Reading a nanobody interface one change at a time

The target was a DUF2564 domain-containing protein, or possibly one domain of it: MSYEDGYKNLEQIELAIKAAQHMVGQATHSMDSEQLQAATAALEQAETQFKQALAYQGNIDEAFFAHSSALLDQATHQLEEAQDDYR

The starting binder was a nanobody (VHH): QVQLQESGGGLVQPGGSLRLSCAASGSIDSIDILGWYRQPPGKQREWVATILEGGRAFYADSVKGRFAISRDNAKNTVYLQMNDLKPEDTAVYYCNAIVDDRSSWGQGTQVTVSS

Predicted structure:
């Protein structure tokens, strides 16, 4: 029961990150303030789960972390640029 | 291929501070993730802190508020500022980089917190 739970958690974490990325993309396209707030909250939740994966896994799953970090970086930069632009 | 070199370890009294550095060299287009891990005596290696290319940082609960990770992309260097050190922080500290889905590890630097 224990080891398989760790593996399933990585799949759920990857799904949460992808969902946050899509919400950021949609929110930054619309520039709707409610969508931007929702995307920010989703990104924060995904980052919390990413941290849990870092802490739970003593060994690094390189492919998972490389892919997940790239998605988080891209979403974070996209959201920050949208929120810093107040023309 | 990326090579990592840690420095800054040493012997310090409880409550003291140390700053670890990890210089990356070699064929570097971009480094996706930089992090610090540590292996206490007789224990498994454990995660300490991670910083993403964009600067977002994450910390293990046991070090949050005491340690700060930062990176200097121009120098390809990551730092770990360790404050309010405790005997429990005694470990070999390893730098890790993930580049193109591959991990590189440094040789480690010893940190000893003892009175």
């Amino acid at each position: 029961m224990s080891y398989e739970d760790g593996y399933k958690n990585l799949e759920q974490i990857e799904l949460a990150i992808k969902a946050a990325q899509h919400m950021v993309g949609q929110a930054t396209h619309s520039m709707d303030s409610e969508q931007l707030q929702a995307a920010t909250a989703a990104l924060e939740q995904a980052e919390t789960q990413f941290k849990q994966a870092l802490a739970y896994q003593g060994n690094i799953d390189e492919a998972f972390f490389a892919h997940s970090s790239a998605l988080l970086d891209q979403a974070t930069h996209q959201l920050e640029e949208a929120q810093d632009d107040y023309r | 291929q990326v090579q990592l070199q840690e420095s800054g370890g040493g012997l310090v009294q409880p409550g003291g501070s140390l700053r670890l550095s990890c210089a990356a060299s070699g064929s570097i287009d971009s480094i996706d993730i930089l992090g610090w891990y540590r292996q206490p005596p007789g224990k498994q290696r454990e995660w300490v802190a991670t910083i993403l290319e964009g600067g977002r940082a994450f910390y293990a609960d046991s070090v949050k508020g005491r340690f700060a990770i930062s990176r200097d992309n121009a120098k390809n260097t990551v730092y770990l500022q360790m404050n309010d050190l405790k005997p429990e922080d005694t470990a070999v500290y390893y730098c890790n980089a993930i580049v193109d889905d591959r991990s590189s590890w440094g040789q480690g630097t010893q940190v000893t917190v003892s009175s």

Residues are numbered sequentially along each chain, without an antibody numbering scheme. All structures were models, and every gain, loss or tie in binding was computed rather than measured.

The site was mostly helical, running from target E47 to E80, with I60 in a loop. Hydrophobic residues such as F50, L54 and F65 lay among the charges of E47, K51, E62 and D73. The nanobody met this surface with all three CDR loops and part of its framework, where W47 lay against target K51, L54 and A55, Y37 and W105 rested on target I60, and D61 formed a salt bridge with target K51.

The I33L/D100G variant was scored against the starting design, and its predicted binding was better. In CDR1, leucine packed against target F65 and S69, just as isoleucine had. In CDR3, D100 had made no steady contact, whereas glycine grazed target E62, A63 and A66. A backbone hydrogen bond from binder E53 to target D73 was lost. Leucine may have fitted better, or removing a carboxylate near E62 may have eased repulsion, but neither change was tested alone. Both were carried forward.

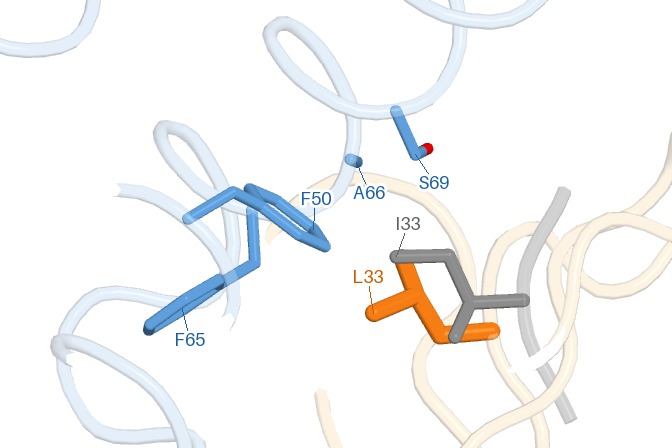
I33L near target F50, F65, A66 and S69, with the old side chain gray, the new one orange and target residues blue. Each close-up shows one of several predicted models, with close polar atoms joined by dashes; the text goes by what most predictions agree on, which may be fewer bonds.

Of the two, the best design so far and the R56L variant, the better predicted binder was the former, by a wide margin. In CDR2, R56 had packed against target E47 and formed a salt bridge with it. With leucine, the complex could not be modelled reliably. Leucine is shorter and uncharged, so the lost ion pair was a likely cause.

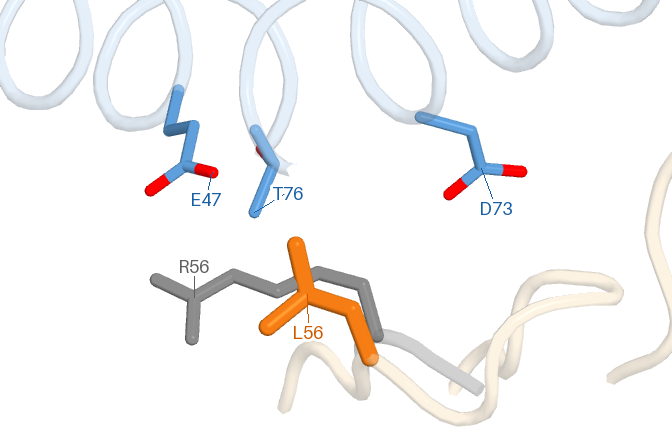
R56L laid onto the earlier design's pose, near target E47, D73 and T76.

The computed verdict on L52G was greatly reduced binding. L52, in CDR2, had nestled against target F50, S69 and D73, and the glycine variant found no dependable binding position. Removing the side chain probably left a gap beside F50 and made the loop more flexible.

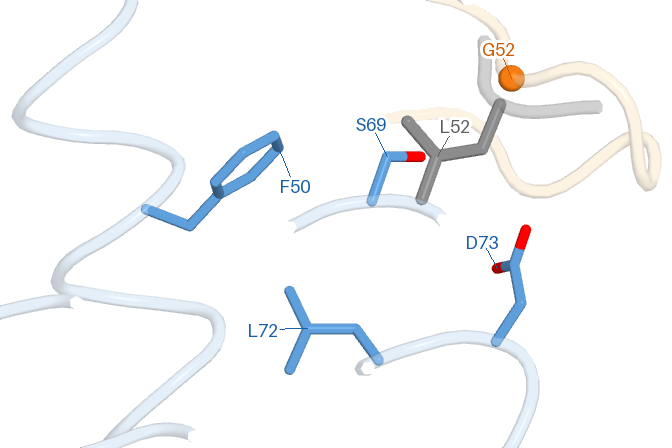
L52G with target F50, S69, L72 and D73.

The L52R variant was compared with the best design so far, and its predicted binding was far worse. Again the placement of the binder was uncertain. Arginine might in principle have paired with target D73, but a long, charged side chain apparently could not replace leucine's compact packing against F50 and S69.

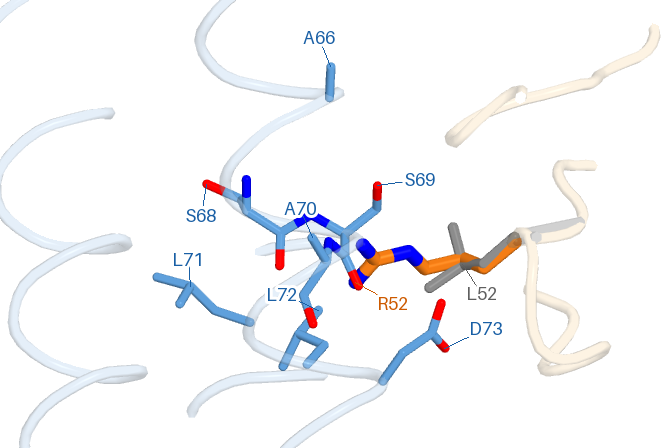
L52R laid onto the earlier design's pose, near target A66, S69, L72 and D73.

Between S103F and the best design so far, the prediction strongly favored the existing design. S103, in CDR3, had sat against target E62 and hydrogen-bonded to it. Phenylalanine gave no trustworthy model of the complex. Its ring offers no hydroxyl to a carboxylate and may also have been too large for the space.

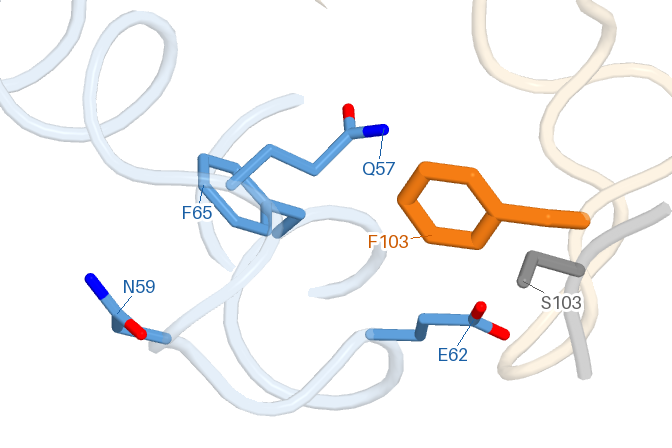
S103F with target Q57, N59, E62 and F65.

The verdict on Y59N was essentially unchanged predicted binding. At this CDR2 position, tyrosine and asparagine each only brushed target K51, so there was probably little to lose. Tyrosine was kept.

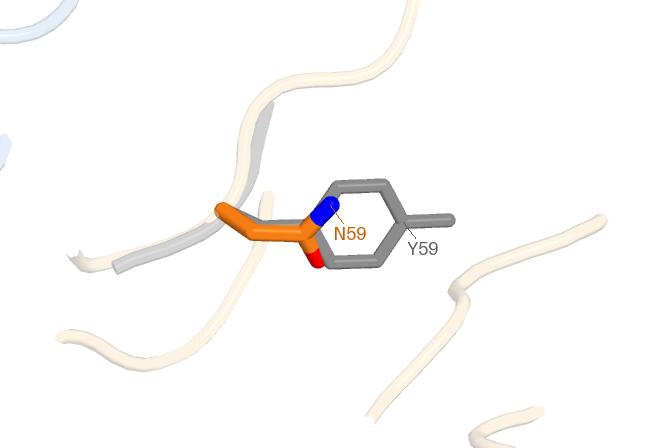
Y59N, with no target residue close enough to be drawn.

The E53R variant was scored against the best design so far, and its binding was predicted to be better. Both side chains at this CDR2 position made only marginal contact with target D73, and elsewhere binder N96 lost a hydrogen bond to target N59. Charge offered a plausible explanation: glutamate had placed a negative charge near D73, and arginine reversed it. Electrostatic attraction can act without a salt bridge. The change was carried forward.

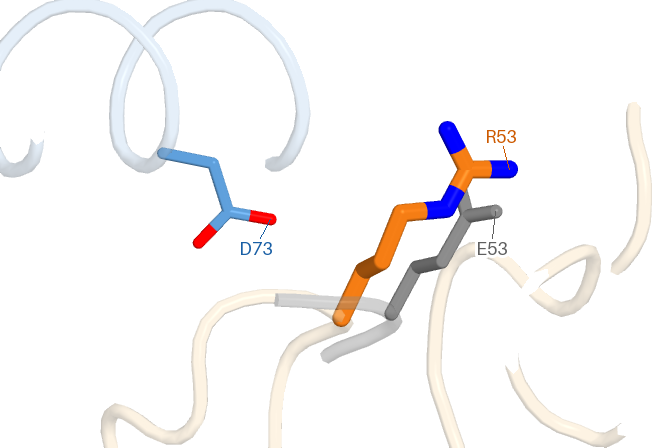
E53R with target D73.

Of L52A and the best design so far, the latter was by far the better predicted binder. The nanobody shifted, and alanine merely grazed target A38, away from leucine's partners F50, S69 and D73. Binder D32 lost its packing on target A66, and binder G54 its backbone hydrogen bond to D73. Together with the glycine and arginine variants, this suggested that a sizeable hydrophobic side chain here held the nanobody in place.

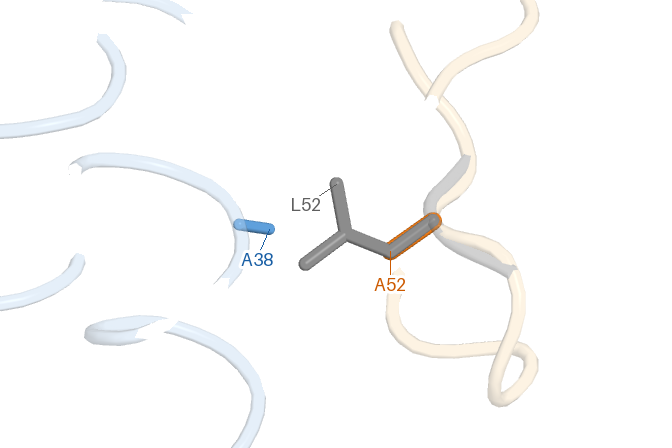
L52A near target A38, with the earlier binder laid onto the variant's pose.

The computed verdict on Y59G was about the same binding. Glycine, like tyrosine, lay at the fringe of target K51, and even removing the whole side chain seemed to matter little to the interface. The change was not adopted.

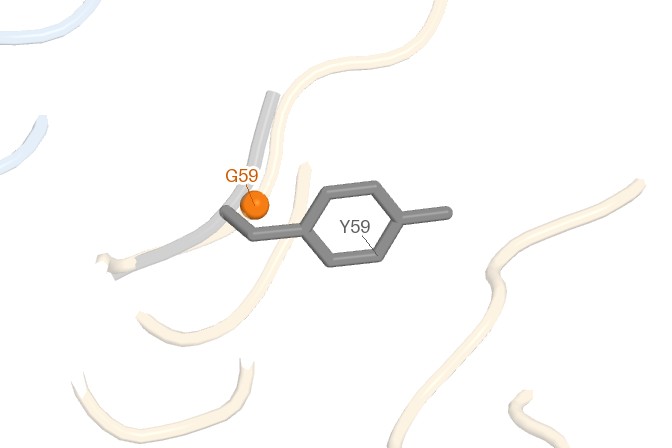
Y59G, with no target residue within drawing distance.

The I98R variant was weighed against the best design so far, and its predicted binding was roughly equivalent. In CDR3, isoleucine had packed against target E62. Arginine formed a salt bridge with E62 and leaned on target F65, while binder Y59 gained a backbone hydrogen bond to target K51. However, binder S103 lost its hydrogen bond to E62. Gains and losses may have cancelled, a reminder that a new salt bridge can come at a neighbor's expense. Isoleucine stayed.

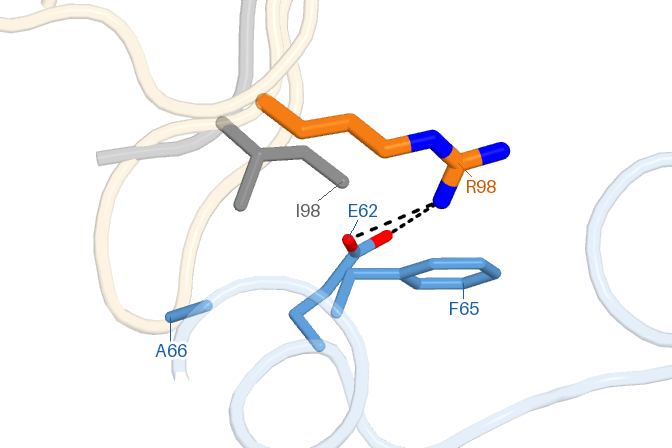
I98R with target E62, F65 and A66.

Between G100T and the best design so far, neither was the better predicted binder. Threonine skimmed target E62, A63 and A66 as glycine had, which suggested that this CDR3 position did not depend on glycine's flexibility or tiny size. Glycine was retained.

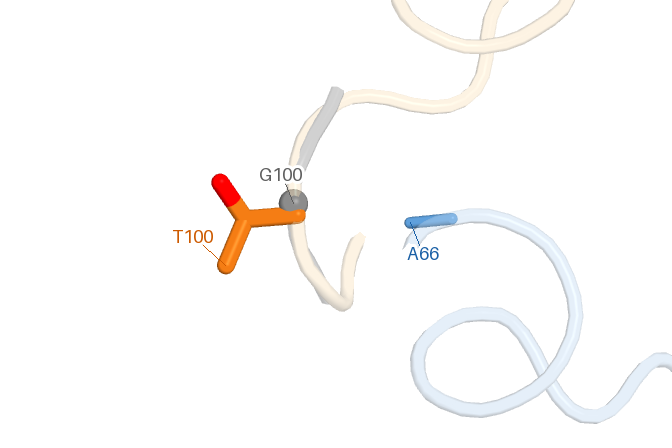
G100T with target A66.

The verdict on T50Q was a large fall in predicted binding. T50, in CDR2, had packed against target L54, whereas glutamine held no steady contact and the nanobody moved. Binder R56 lost its packing on target E47, and binder F58 its packing on L54. The longer polar side chain probably did not fit where threonine had, and so dislodged its neighbors.

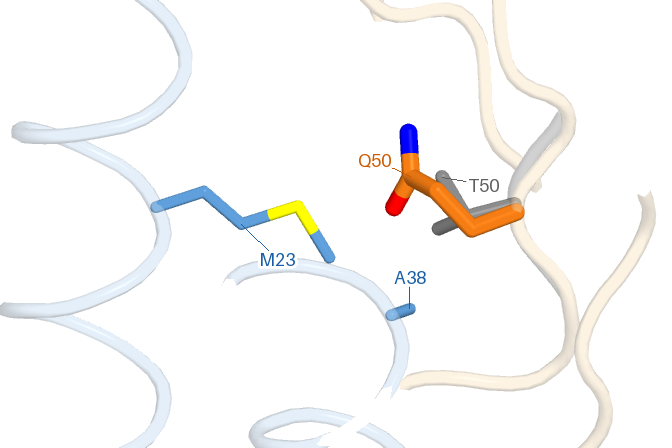
T50Q near target M23 and A38, with the earlier binder laid onto the variant's pose.

The Y59F variant was scored against the best design so far, and its predicted binding was about equal. Without the hydroxyl, the residue still had only glancing contact with target K51, consistent with the indifference already seen at this position. Tyrosine again remained.

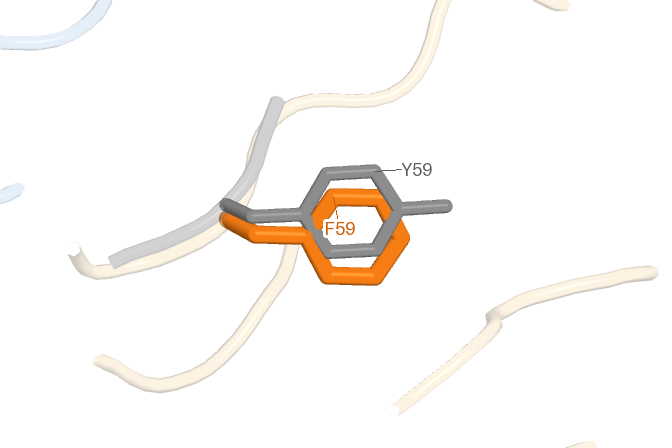
Y59F, with no target residue near enough to be shown.

Of the best design so far and S103V, the former was predicted to bind much better. Valine still packed against target E62 but lacked serine's hydrogen bond to it. As with phenylalanine, a larger nonpolar group had replaced a small polar one beside a carboxylate. The I98R variant had lost the same bond without a net penalty, but it had supplied E62 with another polar partner. The likely requirement was to satisfy E62 without crowding it.

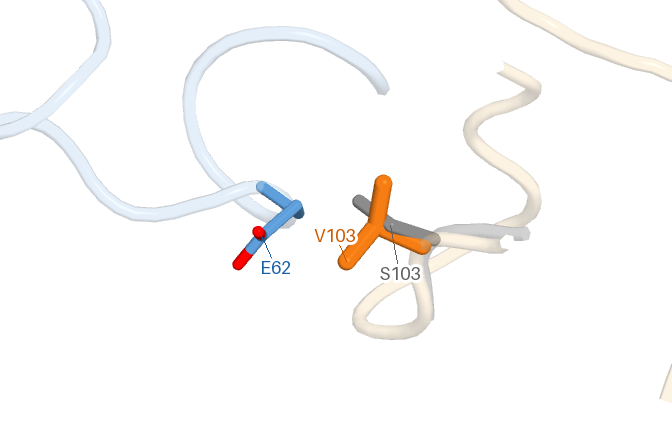
S103V with target E62.

The computed verdict on L33V was reduced binding. Leucine had spanned target F65 and S69, while valine kept only F65. Isoleucine had also reached both, so valine was probably too short for this CDR1 position.

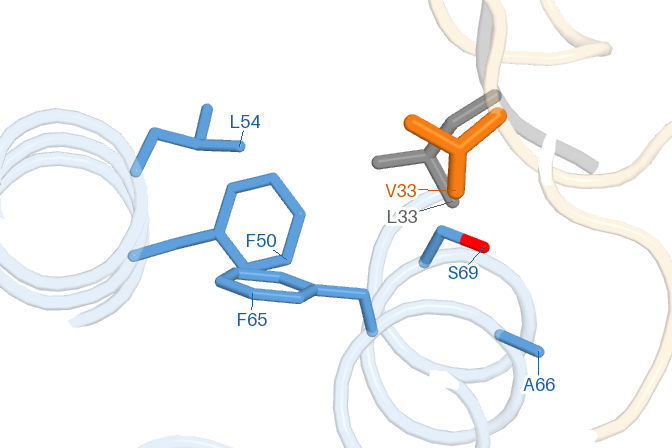
L33V with target F50, L54, F65, A66 and S69.

The A57L variant was compared with the best design so far, and its predicted binding was better. Neither alanine nor leucine at this CDR2 position touched the target steadily. The neighboring binder R56, however, traded its packing on target E47 for packing on T76 while keeping its salt bridge to E47. Leucine may have acted indirectly through the loop, though the contacts did not establish why that helped. The change was kept.

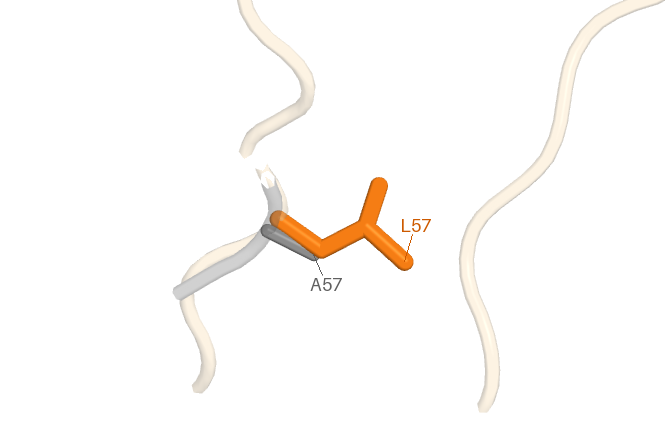
A57L, with no target residue close enough to be drawn.

The best design overall was I33L/E53R/A57L/D100G, which had a confidently modelled interface and was predicted to bind far better than the start: QVQLQESGGGLVQPGGSLRLSCAASGSIDSIDLLGWYRQPPGKQREWVATILRGGRLFYADSVKGRFAISRDNAKNTVYLQMNDLKPEDTAVYYCNAIVGDRSSWGQGTQVTVSS

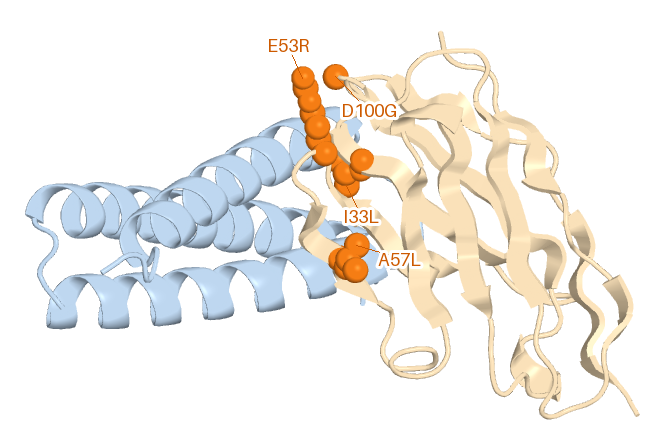
The whole final complex, with the target pale blue, the binder pale orange and the side chains that differ from the start as orange spheres.

For this target, the predictions favored a hydrophobic core with polar partners for the surrounding acids. Binder position 52 called for leucine against target F50, S69 and D73, and position 33 for a hydrophobic side chain long enough to reach both F65 and S69. Compact threonine suited position 50, near target L54. Binder R56 supplied a positive charge for target E47, and S103 a small hydrogen-bond donor for E62. Binder Y37, W47, F58, D61 and W105 also held contacts throughout much of the site, as did the backbone of G54, but none was varied.

At the margins, the predictions preferred arginine to glutamate at binder position 53, near target D73, and leucine to alanine at 57. Position 59 tolerated every replacement tried, 98 accepted isoleucine or arginine, and 100 glycine or threonine. The changes to avoid, by the same predictions, were shrinking or charging L52, shortening L33, lengthening T50 to glutamine, and putting nonpolar side chains in place of R56 or S103.